How does a binder grip a surface built largely from loops? This site on a Neisseriales thioredoxin mixes exposed backbone, which needs hydrogen-bond partners, with greasy side chains and acidic groups, and a nanobody has to accommodate them all at once.

Target: MNPNTVKNRLRAALLAACLVFAAAPASADPALAQARFADLSGRPVGLDAFRGKVAVVNFWATWCAPCRKEMPMFDKVARELKGRGLAMVGVALDTPAEVGPFVKALRIGYPVWIGDAGTMKLMRALGNPAAGLPFTVVLDRDGKVVARLLGEVSEANLRAAVEPRL

Starting nanobody: QVQLQESGGGLVQAGGSLRLSCAASGSVYSILAAGWYRQAPGKEREFVATITSSGRTRYADSVKGRFTISRDNAKNTVYLQMNSLKPEDTAVYYCAVYVLLEGRPYISLGYWGQGTQVTVSS

This is the structural model for those sequences.
């Protein structure tokens, strides 16, 4: 048995697996960097304000039961890790009239922005083809997407995604 | 594992009415939100109406007062009542839903129907 043949097959298999896991991070990065949203007052906002911070971007909606279930935990983690360079933002698939009273009632302290017509297209570009909710994307301090969490997120999984990058 | 079946389209004279239906089948536990969108030839798909699980509705300005979205939770079905139809309402109408699947309470997923043609003649 030729040991070089085994090494070449193992390297090829590892490269193929790595390429599958790394699918489309470049297309997601430009789309997210160019994305514009509105704050609750209708003013334009974007993710450039988070440069230099580890950013958690959470896509949600007021009618989405699993989204609502995780939000108090997101608020807790955002408060605890702000001093270590974590920034948290929610992007709602709703109108300001629906969102404003809702985040006030839940006492959510991190900023919540309003998505526009292209927000579902953005989620698909980020590797979420069904535009499923909730959807959480973690950016490192350079704005690179380092985690994509589809569905309700536990506190342990959120911390595992953000803390190593702080 | 969710299929959407739209029905109720067809040809109608201006001023007439149609009722569209969208039935969701498969492993659907509940519909959290639903909507109707339409696409005229040569145009992009546009928003028409939405309804949430709490019953909150929204409408495009072009259809307010003429169209009514509703839902029947027992049948997992969403409806669009279209009154006072105009030639400008001619389009393929698509149903879209966000659902929770049976056994998967942690995520809502979006599905689109295949579309139903509505043609309004003058």
């Amino acid at each position: 048995m030729n040991p070089n043949t085994v090494k070449n097959r193992l390297r090829a298999a590892l490269l193929a697996a790595c390429l599958v896991f790394a699918a489309a991070p470049a297309s997601a990065d430009p789309a997210l960097a160019q994305a514009r949203f509105a704050d609750l007052s209708g003013r334009p906002v974007g993710l450039d304000a988070f440069r230099g911070k580890v950013a958690v971007v959470n896509f949600w909606a007021t009618w989405c039961a699993p989204c609502r279930k995780e939000m108090p935990m997101f608020d807790k983690v955002a408060r605890e890790l702000k001093g270590r360079g974590l920034a948290m933002v929610g992007v709602a698939l709703d109108t300001p009239a629906e969102v404003g009273p809702f985040v006030k009632a839940l006492r959510i302290g991190y900023p919540v922005w309003i998505g526009d017509a292209g927000t579902m297209k953005l989620m698909r570009a980020l590797g979420n083809p069904a535009a499923g909710l909730p959807f959480t994307v973690v950016l490192d301090r350079d704005g690179k997407v380092v985690a994509r969490l589809l569905g309700e997120v536990s506190e342990a999984n959120l911390r595992a995604a953000v803390e190593p990058r702080l | 594992q969710v299929q959407l079946q739209e029905s109720g389209g067809g040809l109608v004279q201006a001023g007439g009415s149609l009722r569209l239906s969208c039935a969701a089948s498969g492993s659907v536990y509940s519909i959290l939100a639903a909507g109707w969108y339409r696409q005229a030839p040569g145009k992009e798909r546009e928003f028409v109406a939405t309804i949430t699980s709490s019953g909150r509705t929204r409408y495009a300005d072009s259809v307010k007062g003429r169209f009514t979205i509703s839902r029947d939770n027992a049948k997992n079905t969403v409806y669009l009542q279209m009154n006072s139809l105009k030639p400008e309402d001619t389009a393929v109408y698509y149903c879209a839903v966000y659902v929770l699947l049976e056994g998967r309470p942690y995520i809502s997923l979006g599905y689109w129907g295949q579309g139903t043609q509505v043609t309004v003649s003058s």

Numbering runs sequentially along each chain and follows no antibody scheme. Every structure and binding effect here is computed, and none is measured.

Problem: What does L32I do in the binder's CDR1?

Solution: Predicted affinity is far lower. Leu32 rests against the target's Trp63, whereas the variant cannot be placed reliably. Isoleucine is just as greasy but branches nearer the backbone, so shape may be the issue.

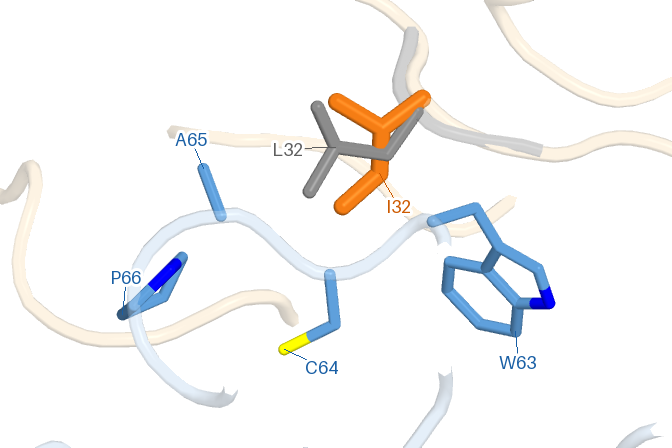
L32I near Trp63, Cys64, Ala65 and Pro66, with the old side chain gray, the new one orange and target residues blue. Here and below, any dashes link polar atoms that lie close in one sampled model; a bond that most other predictions lack is treated as absent in the text.

Problem: How does S108T fare in CDR3?

Solution: It is superior by the score and becomes the running best. Both residues pair backbone to backbone with the target's Leu133. Threonine gives up serine's side-chain hydrogen bond to that backbone but nestles against Leu133 and Cys64, suggesting that its extra methyl group fills useful space.

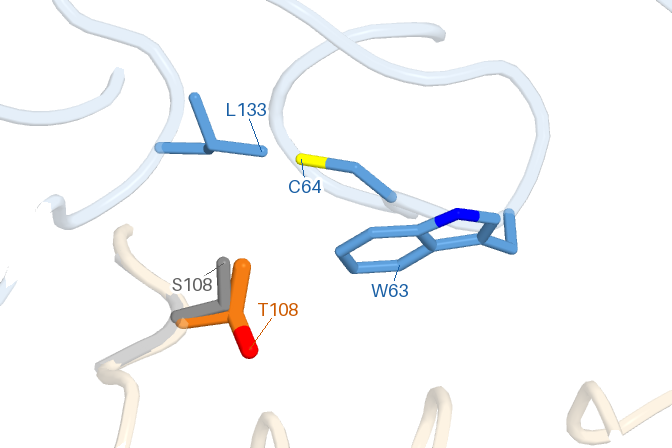
S108T with the target's Trp63, Cys64 and Leu133.

Problem: What happens with A33K in CDR1?

Solution: The swap is predicted to be tolerated, with no real change, so Ala33 stays. Both side chains touch the target's Trp63, and lysine's charge finds no new partner.

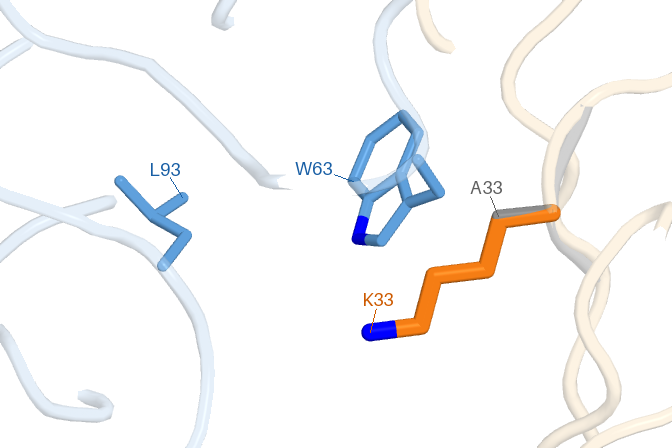
A33K beside the target's Trp63 and Leu93, with the old binder overlaid on the new pose.

Problem: What comes of T52N+S53D in CDR2?

Solution: The pair is predicted to be severely damaging. Thr52 lies against the target's Trp63 and Ser53 only grazes it; afterwards, no dependable binding mode emerges. Added polarity beside the ring may be unwelcome, but neither swap can be blamed individually.

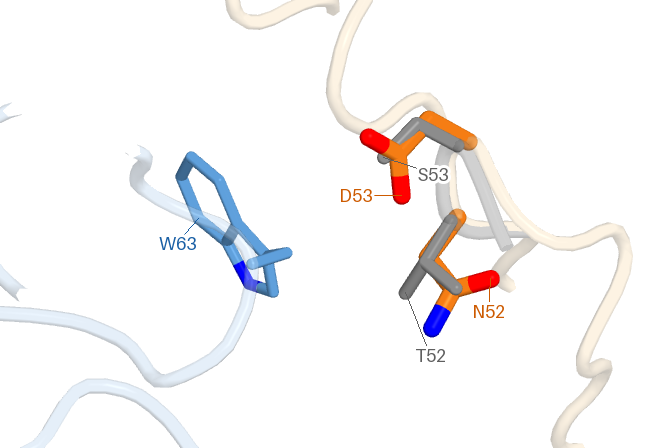
T52N+S53D beside the target's Trp63.

Problem: What is the effect of Y106S in CDR3?

Solution: Predicted affinity is higher, and this variant takes over as the running best. Serine keeps the backbone hydrogen bond to the target's Glu152 while losing tyrosine's packing against it. The ring appears dispensable, though the contacts do not explain the gain.

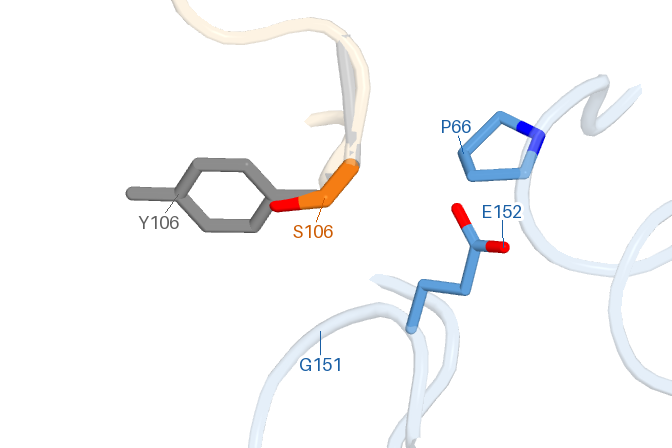
Y106S with the target's Pro66, Gly151 and Glu152.

Problem: And I107V, next door?

Solution: This swap is predicted to be advantageous and is carried forward. Valine, one carbon smaller, meets the target's Leu150 and Gly151 just as isoleucine does. It may fit more comfortably, but the unchanged partners leave that uncertain.

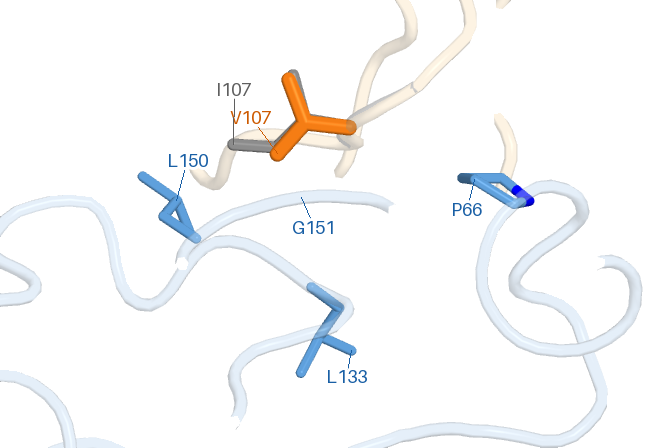
I107V among the target's Pro66, Leu133, Leu150 and Gly151.

Problem: What does V107P do at the same position?

Solution: It is far inferior by the score. Valine's contacts with the target's Leu150 and Gly151 give way to an uncertain pose. Proline restricts the backbone and lacks an amide hydrogen, which could disrupt a stretch where binder residues 106 and 108 both hydrogen-bond to the target.

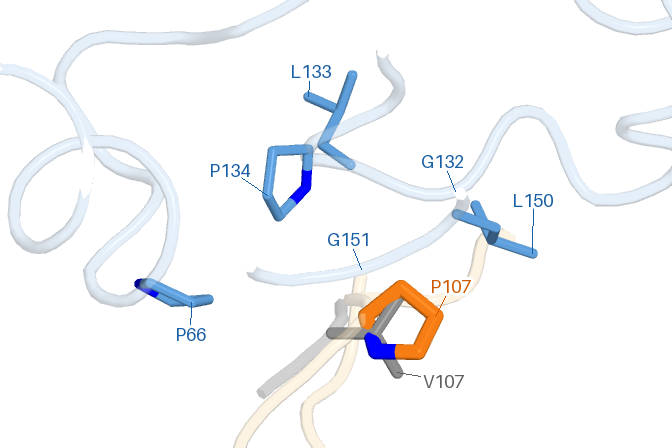
V107P among the target's Pro66, Gly132, Leu133, Pro134, Leu150 and Gly151.

Problem: How does CDR2 respond to R56Y?

Solution: Predicted affinity is lower, so arginine stays. In the running best, Arg56 forms salt bridges with the target's Asp94 and Glu98, lies along Glu98 and hydrogen-bonds to Thr62. Tyrosine retains only the contact with Glu98, and a neutral ring is plausibly a poorer match for this acidic patch.

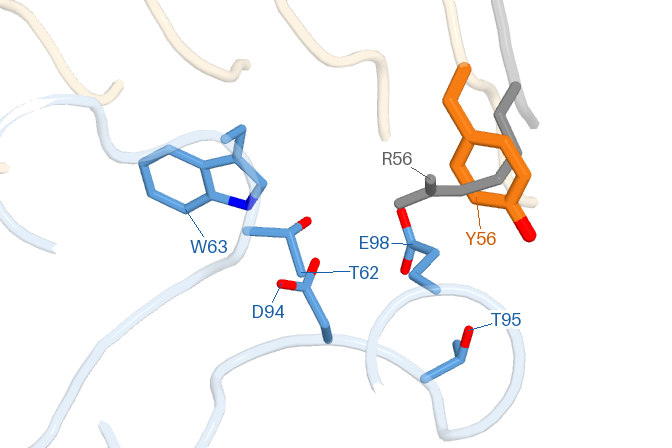
R56Y with the target's Thr62, Trp63, Asp94, Thr95 and Glu98.

Problem: What about R56K?

Solution: It is about level by the score and is not adopted. Lysine merely brushes the target's Glu98, losing arginine's salt bridges and hydrogen bond. Those particular bonds therefore seem optional, and a flexible positive charge near the acids may be enough.

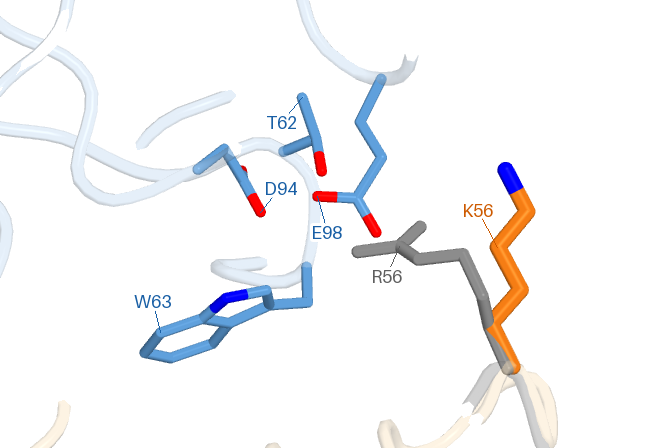
R56K with the target's Thr62, Trp63, Asp94 and Glu98.

Problem: How does R56K+R58A compare with the running best?

Solution: The combination is predicted to be heavily damaging. Lys56 makes a salt bridge to the target's Glu98 here, and the binder's Trp112 gains contact with Met120, but Ala58 loses arginine's hold on Thr95. Since R56K alone is tolerated, suspicion falls on removing Arg58, at least alongside Lys56.

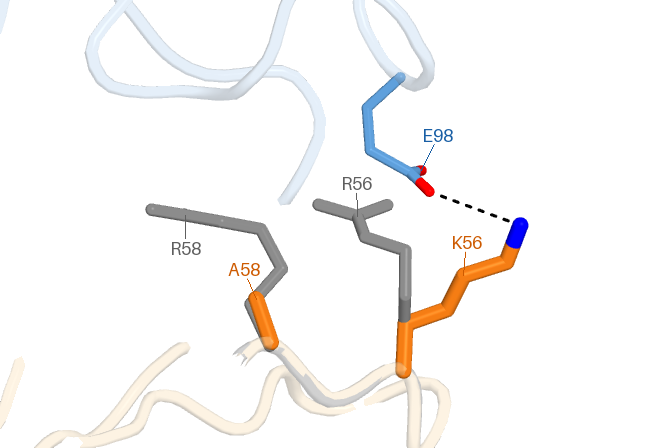
R56K+R58A near the target's Glu98, with the old binder overlaid on the new pose.

Problem: What follows from T108Y in CDR3?

Solution: Predicted affinity is much lower. Thr108 sits against the target's Cys64 and Leu133 and bonds to the latter's backbone, while the tyrosine variant has no trustworthy pose. A space that accepts serine and favors threonine is probably too tight for a ring.

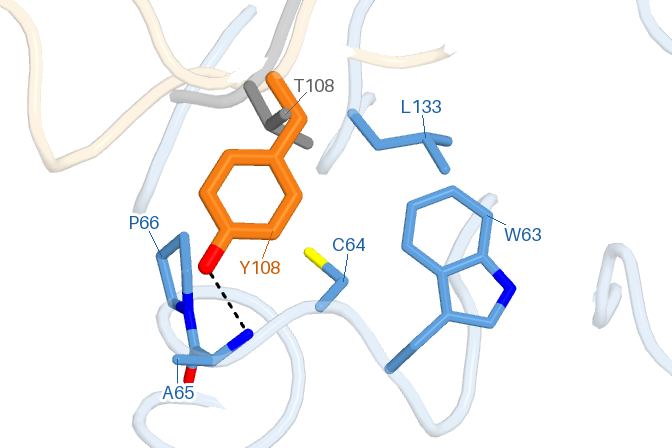
T108Y among the target's Trp63, Cys64, Ala65, Pro66 and Leu133.

Problem: How does Y98A play out in CDR3?

Solution: By the score, it is greatly inferior. Tyr98 spans the target's Trp63, Met120, Ala131 and Leu133 and hydrogen-bonds to the Ala131 backbone. With alanine, the modelled complex becomes unreliable, presumably because a methyl group can neither fill that space nor supply the bond.

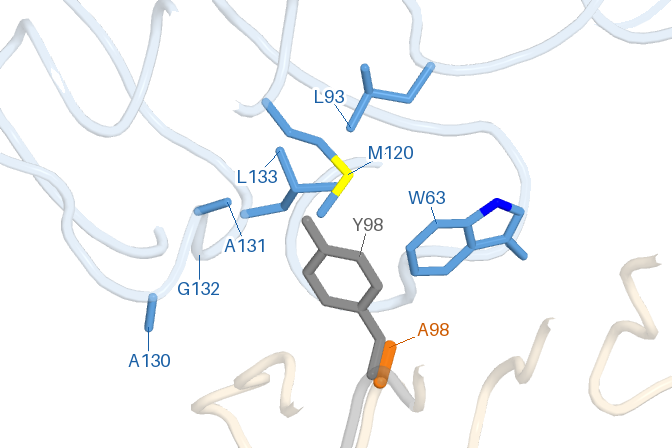
Y98A overlaid on the earlier design's pose, with the target's Trp63, Leu93, Met120 and Ala130 through Leu133.

Problem: What does L32Y+S106R do across CDR1 and CDR3?

Solution: Predicted affinity is far lower. Tyr32 reaches beyond the target's Trp63 to Cys64 and Ala65, and Arg106 keeps the backbone bond to Glu152 while also leaning on that residue. Meanwhile, the binder's Leu100 loses touch with Pro66. The added bulk may shift the loops, but neither swap is tested alone.

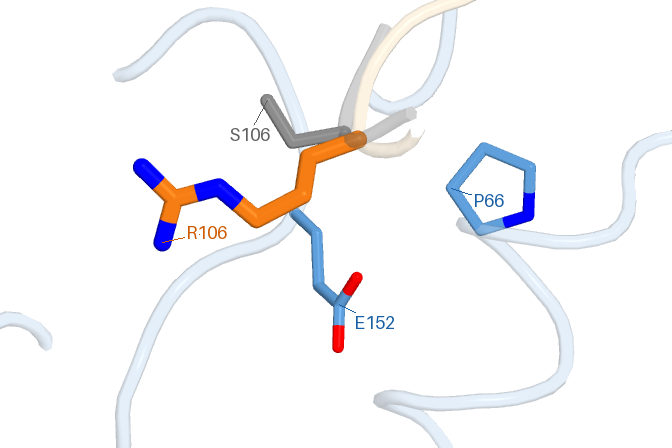
S106R with the target's Pro66 and Glu152, the old binder overlaid on the new pose.

Problem: What is the result of L100V+G110L in CDR3?

Solution: The pair is predicted to be advantageous and joins the running best. Leu110 preserves glycine's backbone bond to the target's Ala130 and adds nonpolar contact with Met120 and Ala131. Val100 gives up leucine's contact with Pro66, while the binder's Tyr98 stops packing against Ala131, and Thr108 against Cys64. Covering Met120 with leucine could outweigh these losses, though the credit cannot be divided between the swaps.

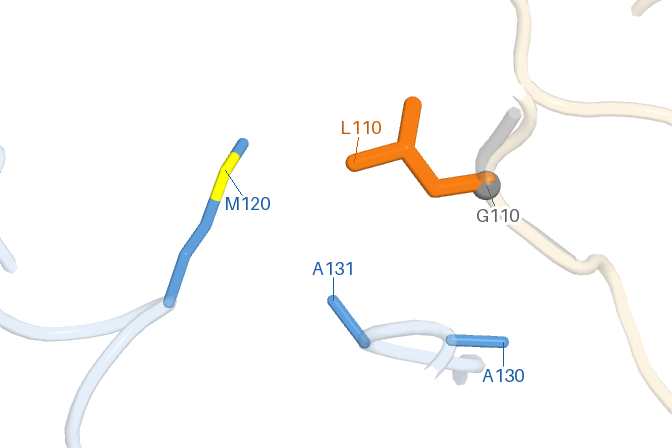
G110L with the target's Met120, Ala130 and Ala131.

Problem: How does S106G fare in CDR3?

Solution: Predicted affinity is essentially unchanged, and serine stays. Glycine makes the same backbone hydrogen bond to the target's Glu152, suggesting that the main chain does the work here.

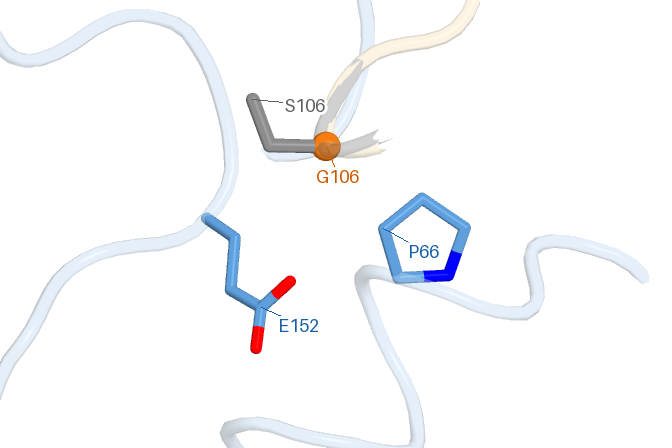
S106G with the target's Pro66 and Glu152.

The best design overall carries L100V+Y106S+I107V+S108T+G110L. It is far superior to the start by the score, and its interface is modelled with confidence.

Final nanobody: QVQLQESGGGLVQAGGSLRLSCAASGSVYSILAAGWYRQAPGKEREFVATITSSGRTRYADSVKGRFTISRDNAKNTVYLQMNSLKPEDTAVYYCAVYVVLEGRPSVTLLYWGQGTQVTVSS

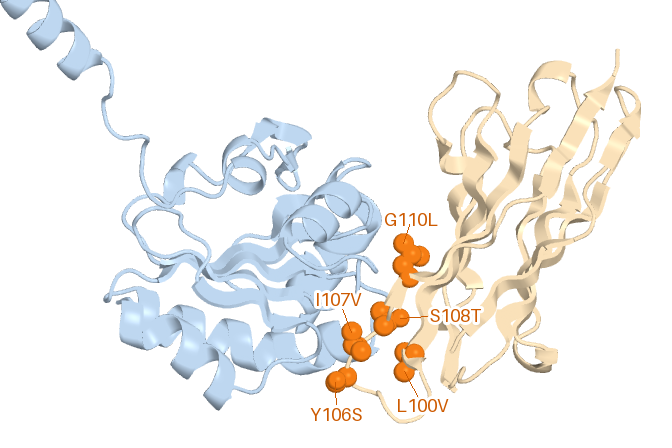
The whole final complex, with the target pale blue, the binder pale orange and side chains that differ from the start as orange spheres.

What does this target want? The predictions favor a CDR3 whose backbone at positions 106, 108 and 110 pairs with the target's Glu152, Leu133 and Ala130. Along that stretch, they prefer a small residue at 106, valine at 107 against Leu150 and Gly151, and threonine at 108. Leucine at 110, covering Met120, is favored in combination with valine at 100.

Around the target's Trp63, they favor keeping the binder's Leu32, Thr52 and especially the aromatic Tyr98, while position 33 accepts alanine or lysine. In CDR2, they support a positive residue at 56 facing Asp94 and Glu98, with Arg58 retained against Thr95.

The swaps they warn against are isoleucine at 32, tyrosine at 56 or 108, alanine at 98 and proline at 107, along with the pairs T52N+S53D, R56K+R58A and L32Y+S106R.